Reshaping a nanobody against a DUF1801 protein

The target is a DUF1801 domain-containing protein from Actinomycetes: MTPGRQPDRNDNQTGPTDVVPAEWIASLPTARQRDDGAQLLQIFGKATGVEPVMWGPSIVGYGALHYRYASGREGDTAKVGFSPRSSAISLYGLQVPGAQDHLVQLGRHRLGAGCVYVPTLAQANLDVLAEVVALAWRA

The starting binder is a nanobody, numbered sequentially along its chain: EVQLVESGGGLVQPGGSLRLSCVGSGRSLRLYYMGWYRQAPGQEPEFLARIFGSSNTYYADSVKGRFTISRDLAKSTVYLQMDYLKPEDTAVYYCNARDINGRDDAWGQGTQVTVSS

Modelled complex:
């Protein structure tokens, strides 16, 4: 059984959706998600200098990277991005060379495969976050 | 390299309509913001509208409700429908393409729109 709409599926040239990120963030169910999302729009926007687009249902992404797996699967994904979730914020694209020195200063976080999780922005060092986003944007 | 060619400008009476077209070539515009700007003599360039994908649109307040941006991704063409034109809409209108990485910023040569009786 083929997985459904996974971001890394390579059946077609994939692109972002037509959903407007600021409107999607304003529709999130809790005030914390809305406030954190708005703040992340500012941080990522300043660090990247580009407008965000939605990738899938819940990822606010900046830029694009083309990927190609050995199987011949290929597509596009956001270069950096974020997703405010009910229990944490997922941060995408930040585990680039040199990022570890910044990430140890980020505040409370957890590393996953391809992402960084922070519980809330209130517990994060936002200057460090901006620095690591800028580093990852340029990588 | 992306190349853009505008068309559809001309002379129109106040209250009339025009539809501008902008045809892109050189590479796929799938991951590009497309936009329209205008510049009247002696004035700064003015942003009018932008579109990403088929329906992610944004408009300047000065034209909201009168101008409509759209695009045909298969034809690499973006359109600006301009209704209820006023003399202050007289300007050179430019099409812009900017990739979502911010690295490839292309402009057309412009098309003149003149609103006069």
């Amino acid at each position: 059984m083929t997985p459904g709409r996974q971001p890394d599926r390579n059946d077609n040239q994939t692109g972002p959706t037509d959903v407007v990120p600021a409107e999607w963030i304003a529709s999130l169910p809790t005030a914390r998600q809305r406030d954190d999302g708005a703040q992340l729009l500012q941080i990522f926007g300043k660090a990247t200098g580009v407008e965000p687009v939605m990738w899938g249902p819940s990822i606010v992404g900046y830029g694009a990277l083309h990927y190609r797996y050995a199987s011949g699967r290929e597509g596009d994904t956001a270069k950096v991005g974020f997703s405010p979730r009910s229990s944490a914020i997922s941060l995408y694209g930040l585990q680039v060379p040199g990022a570890q020195d910044h990430l140890v200063q980020l505040g409370r976080h957890r590393l996953g495969a391809g992402c960084v999780y922070v519980p809330t922005l209130a517990q994060a060092n936002l200057d460090v976050l901006a620095e690591v986003v800028a580093l990852a944007w340029r990588a | 390299e992306v190349q853009l060619v505008e068309s559809g400008g001309g002379l129109v009476q106040p209250g009339g309509s025009l539809r501008l077209s902008c045809v892109g070539s050189g590479r796929s515009l799938r991951l590009y913001y497309m936009g329209w700007y205008r510049q009247a003599p002696g004035q700064e360039p003015e942003f009018l509208a932008r579109i990403f994908g088929s329906s992610n649109t944004y408009y300047a307040d000065s034209v909201k409700g009168r101008f409509t941006i759209s695009r045909d991704l298969a034809k690499s063409t973006v359109y600006l429908q301009m209704d209820y034109l006023k003399p202050e809409d007289t300007a050179v209108y430019y099409c812009n393409a900017r990739d979502i990485n911010g690295r490839d910023d292309a402009w057309g040569q412009g098309t003149q729109v003149t609103v006069s009786s």

The site brings together the target's loop from G15 to V20, a stretch from V50 to W55 that runs from loop into strand, and a loop containing G63 and A64. The nanobody faces these with its three binding loops, CDR1, CDR2 and CDR3. Every structure here, and every gain, loss or tie, is a computational estimate rather than a measurement.

The first design makes the replacement N101W in CDR3, where the asparagine rests against the target's G63 and hydrogen bonds to the backbone of A64. Relative to the starting nanobody, it is predicted to bind far worse. No reliable bound arrangement emerges. Tryptophan may be too large for a spot so close to the target's backbone, and it cannot reproduce the amide's bonding geometry.

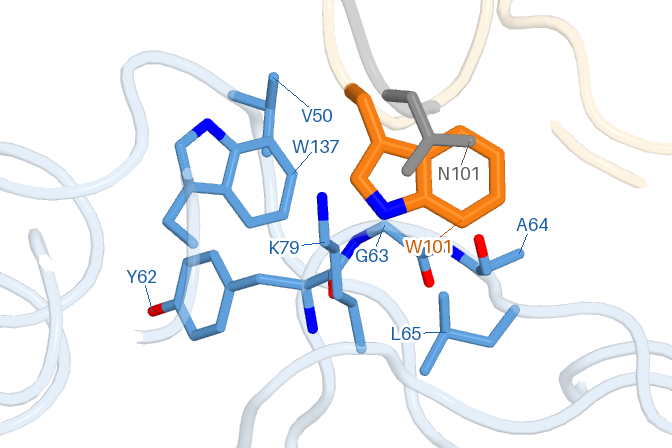
N101W overlaid on the earlier pose, with the old side chain in gray, the new one in orange and target residues, including G63 and A64, in blue. Here and below, any dashes link polar atoms that lie close in one sampled model; a bond that most other predictions lack is treated as absent in the text.

Next is R30M in CDR1, replacing an arginine that only grazes the target's T14 and G15. Think of it as roughly neutral for predicted binding. The methionine makes no consistent contact, while the binder's S55 settles against the target's D18. The arginine seems to contribute little here, and the starting nanobody remains the best design so far.

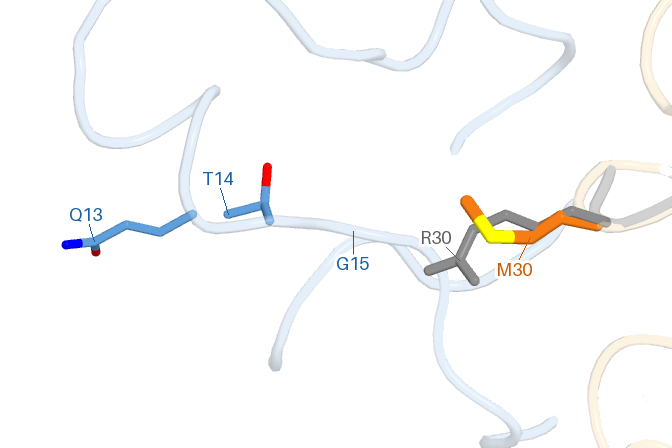
R30M beside the target's Q13, T14 and G15.

The following design pairs S54T in CDR2 with N101E. The binder's S54 hydrogen bonds through its backbone to the target's D18, and its N101 meets G63 and A64. This variant shows greatly reduced predicted binding, and the model cannot place it with confidence. Threonine adds a branch near the backbone, and glutamate gives up the amide's hydrogen bond donor. Either could be responsible.

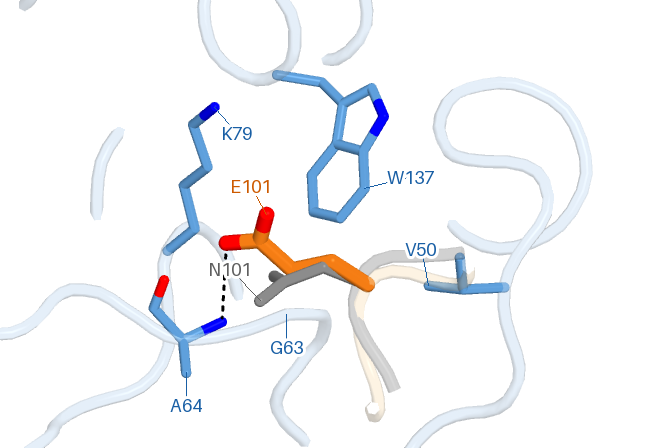
N101E near the target's G63, A64 and K79.

F52V and N101S also come together. The binder's F52, in CDR2, lies against the target's P16 and V53, while its N101 bonds to the backbone of A64. Compared with the best design so far, the pair is expected to bind much worse, with no dependable pose. Both side chains shrink, so lost packing and lost reach are plausible causes that this design cannot separate.

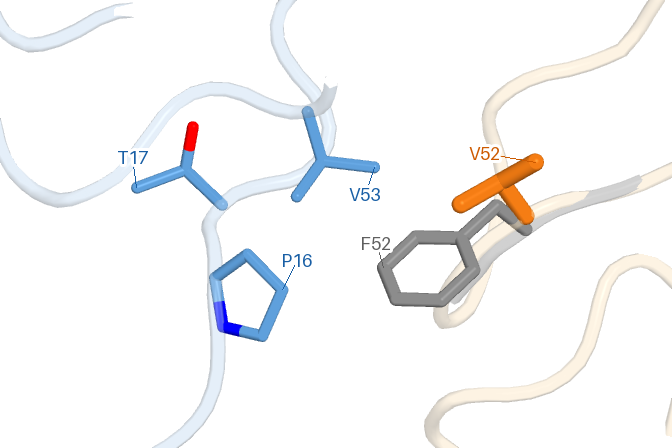
F52V overlaid on the earlier pose, with the target's P16, T17 and V53.

G102M adds a side chain in CDR3, where the glycine just brushes the target's V50. Count it as a large predicted downgrade. The complex no longer has a convincing arrangement. So faint a contact does not explain the loss, but the loop may need glycine's flexibility, or may lack room for methionine.

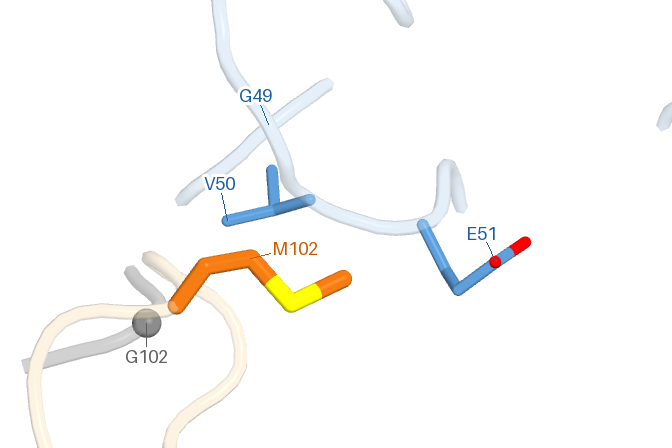
G102M overlaid on the earlier pose, near the target's G49, V50 and E51.

Back in CDR2, S54K is combined with N56D. The serine makes its backbone bond to the target's D18, and the asparagine leans on D18 and V20. The variant shows weaker predicted binding, and its placement is uncertain. An aspartate beside the target's D18 could be repelled by the like charge, although this design alone cannot clear the lysine.

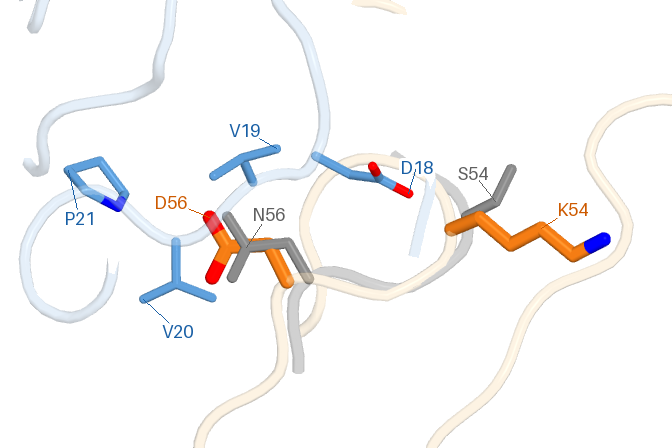
N56D and S54K with the target's D18, V19, V20 and P21.

S54L changes that same serine, with its backbone bond to the target's D18, on its own. Against the best design so far, it is predicted to bind about the same. Leucine keeps the bond, as one might expect of an interaction that needs no serine hydroxyl. The replacement is not carried forward.

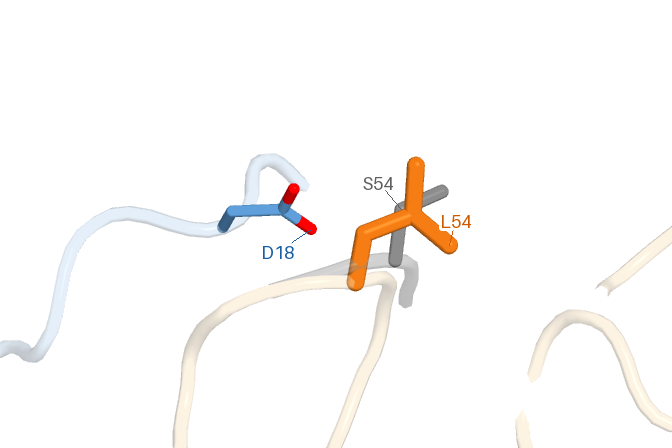
S54L next to the target's D18.

The next design combines L31D in CDR1 with N56G. The leucine sits against the target's P16, and the asparagine against D18 and V20. Think of the pair as a major downgrade to modelled binding. No trustworthy pose results. One replacement puts a charge against a nonpolar proline ring and the other removes a contacting side chain, so both are suspects.

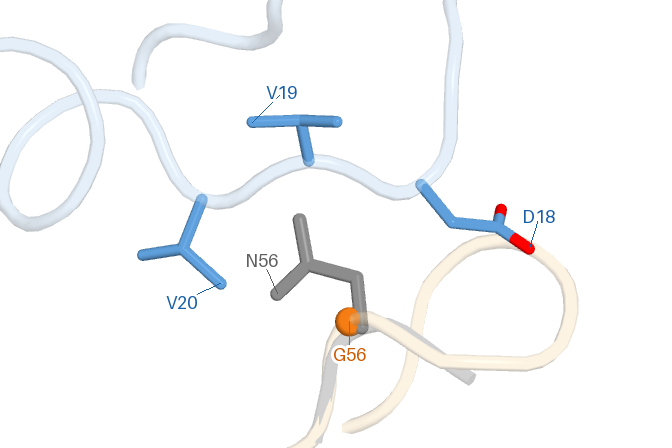
N56G overlaid on the earlier pose, with the target's D18, V19 and V20.

I100H replaces the CDR3 isoleucine that nestles against the target's G63 and A64. This variant shows sharply reduced binding in the prediction and finds no clear seat on the target. Glycine and alanine offer a small, close-fitting surface, which probably suits an aliphatic side chain better than a flat, polar ring.

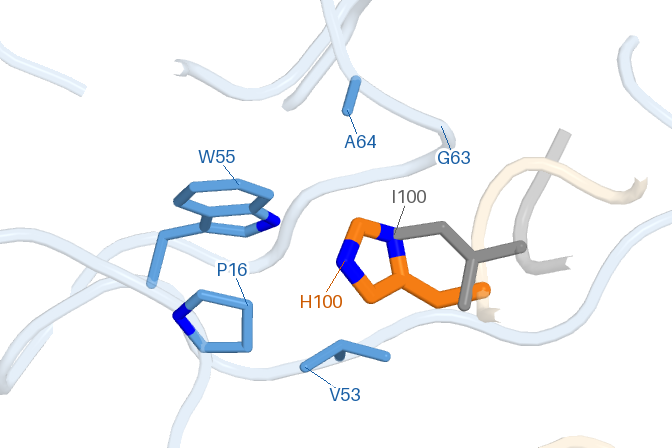
I100H among the target's P16, V53, W55, G63 and A64.

Another design joins S54K to I100V, changing the serine whose backbone bonds to the target's D18 and the isoleucine on G63 and A64. Relative to the starting nanobody, it is predicted to bind better, and it becomes the best design so far. The binder's K54 keeps the backbone bond, and its V100 still touches the target's G63. Lysine may add a loose attraction to D18, or the smaller valine may fit more comfortably, but neither can take sole credit. Since lysine is acceptable here, N56D looks the likelier problem in the earlier pairing.

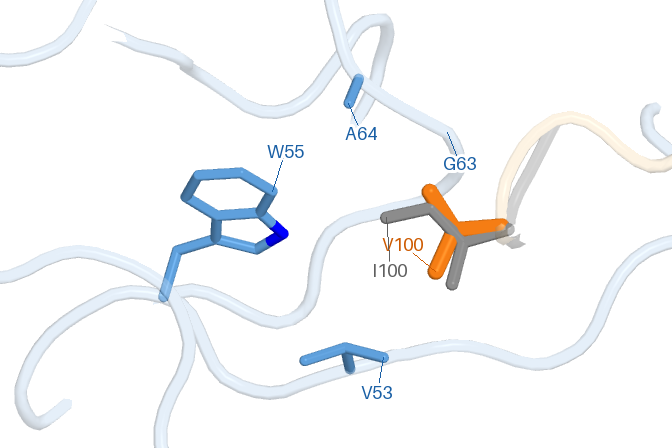
I100V with the target's V53, W55, G63 and A64.

With those two replacements in place, the next design adds F52Y and T57I. The phenylalanine contacts the target's P16 and V53, while the threonine only skims V20. Consider this a steep downgrade to expected binding, with no well-defined pose. Tyrosine's hydroxyl may sit badly in a nonpolar contact, though the isoleucine could also be disturbing CDR2.

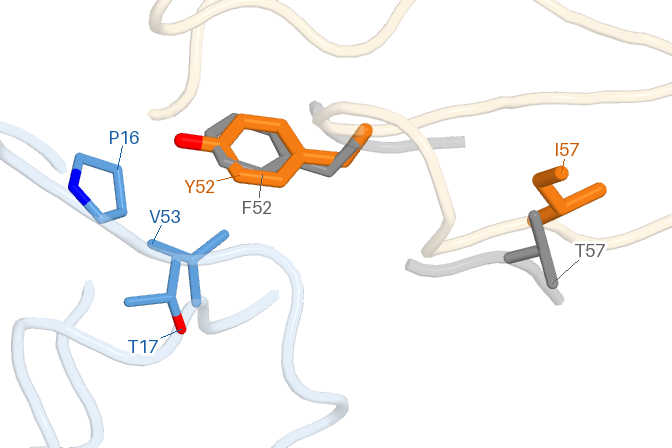
F52Y and T57I, with the target's P16, T17 and V53.

G53R replaces a CDR2 glycine that hardly reaches the target's D18. The variant shows improved predicted binding and is carried forward. The arginine lies along the target's P16, T17 and D18 and forms a salt bridge with D18, while the binder's S55 gains a backbone hydrogen bond to that same aspartate. The likely benefit is a long side chain that covers more of the loop and ends in a complementary charge.

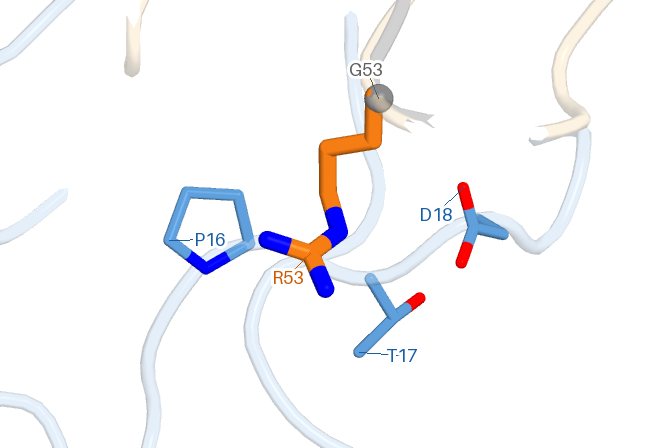
G53R alongside the target's P16, T17 and D18.

Y33F removes the hydroxyl from a CDR1 tyrosine that presses against the target's E51 and V53 and hydrogen bonds to the backbone at E51 and P52. Relative to the best design so far, it is expected to bind better, so it is kept. Phenylalanine retains the packing on E51 and V53 and loses the hydrogen bonding. The contacts alone do not explain the gain. Perhaps the hydroxyl's bonds did not repay the cost of taking it out of water.

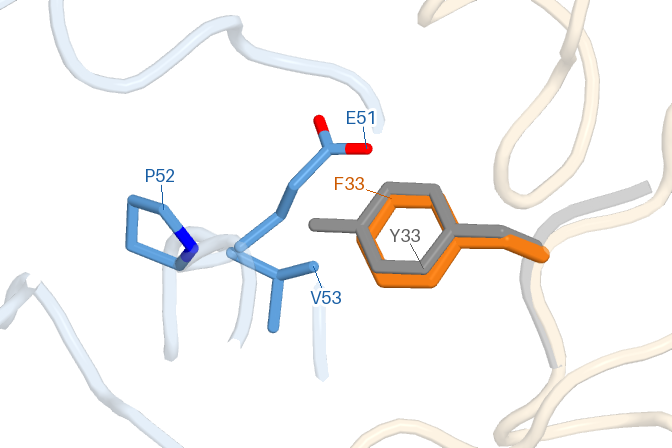
Y33F beside the target's E51, P52 and V53.

K54T changes the binder's lysine, whose backbone bonds to the target's D18. Think of it as a large downgrade to predicted binding. The nanobody no longer takes up a reliable position. Serine, leucine and lysine have all been tolerated here, and none branches at the first side-chain carbon. Threonine does, which may strain the backbone shape needed for the bond. It could also have contributed to the loss with S54T and N101E.

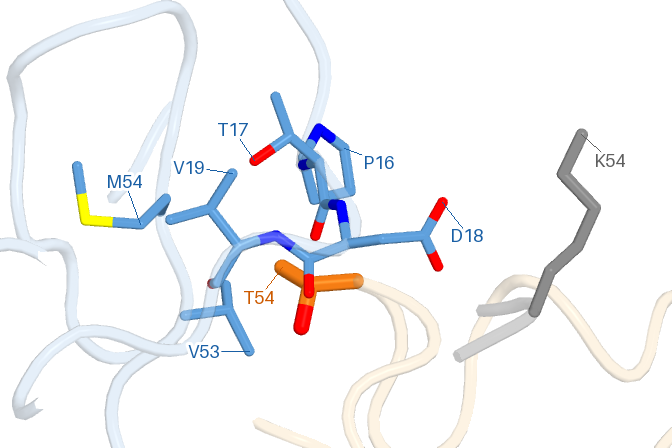
K54T overlaid on the earlier pose, with the target's P16 to V19, V53 and M54.

F52D puts an aspartate in place of the binder's ring that lies on the target's P16 and V53. This variant shows far weaker computed binding and no credible pose. A short, charged side chain is probably a poor partner for proline and valine. The designs with valine or tyrosine at this position also fared badly, though each carried a second replacement.

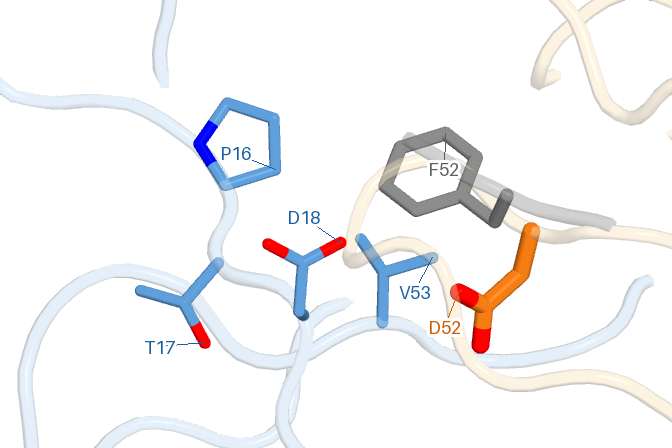
F52D overlaid on the earlier pose, near the target's P16, T17, D18 and V53.

S55T adds a methyl group to the CDR2 serine whose backbone bonds to the target's D18. Compared with the best design so far, it is predicted to bind much worse. The threonine barely reaches D18, the nanobody shifts, and the binder's L31 loses a contact it had with the target's W55. As at the neighboring position, branching close to the backbone may distort this part of CDR2.

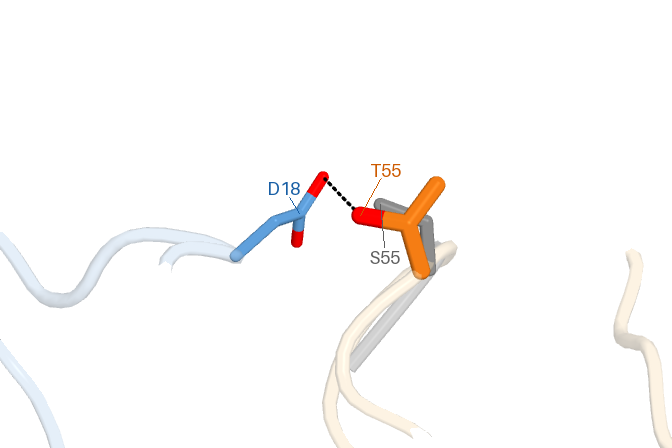
S55T next to the target's D18.

The best design overall carries Y33F, G53R, S54K and I100V: EVQLVESGGGLVQPGGSLRLSCVGSGRSLRLYFMGWYRQAPGQEPEFLARIFRKSNTYYADSVKGRFTISRDLAKSTVYLQMDYLKPEDTAVYYCNARDVNGRDDAWGQGTQVTVSS

It is predicted to bind far better than the starting nanobody, with moderate confidence in the modelled interface. In this model the binder's R30 forms a salt bridge with the target's D76, and its L31 touches P16, W55 and D76. The binder's R103 still sits near the like charge of the target's K79.

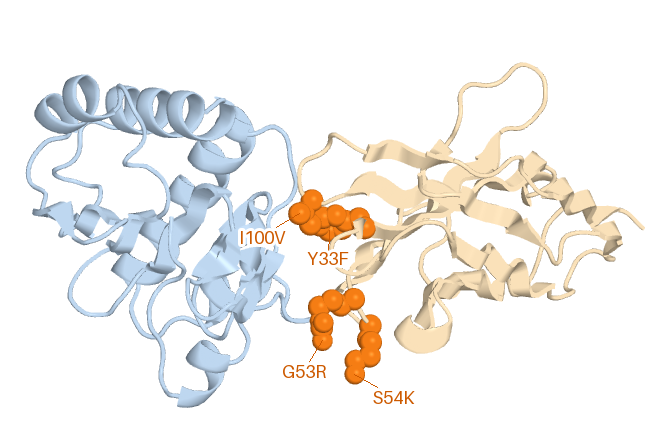
The whole final complex, with the target in pale blue, the binder in pale orange and the side chains that differ from the start as orange spheres.

The predictions favor a binder that gathers CDR2 around the target's D18, with arginine at binder position 53 for a salt bridge and backbone hydrogen bonds from positions 54 and 55. Position 54 accepts varied side chains, but threonine is disfavored both there and at 55. Asparagine remains the safest choice at binder position 56, where an acidic residue is suspect.

Against the target's P16 and V53, the models favor nonpolar packing from the binder's L31, F33 and F52, with no charge at binder position 52. The binder's R50, never varied, pairs with the target's E51. At the target's G63 and A64, they favor a compact aliphatic residue at binder position 100, asparagine at 101 for the bond to the target's backbone, and glycine at 102. Rings and added bulk in this stretch of CDR3 are best avoided.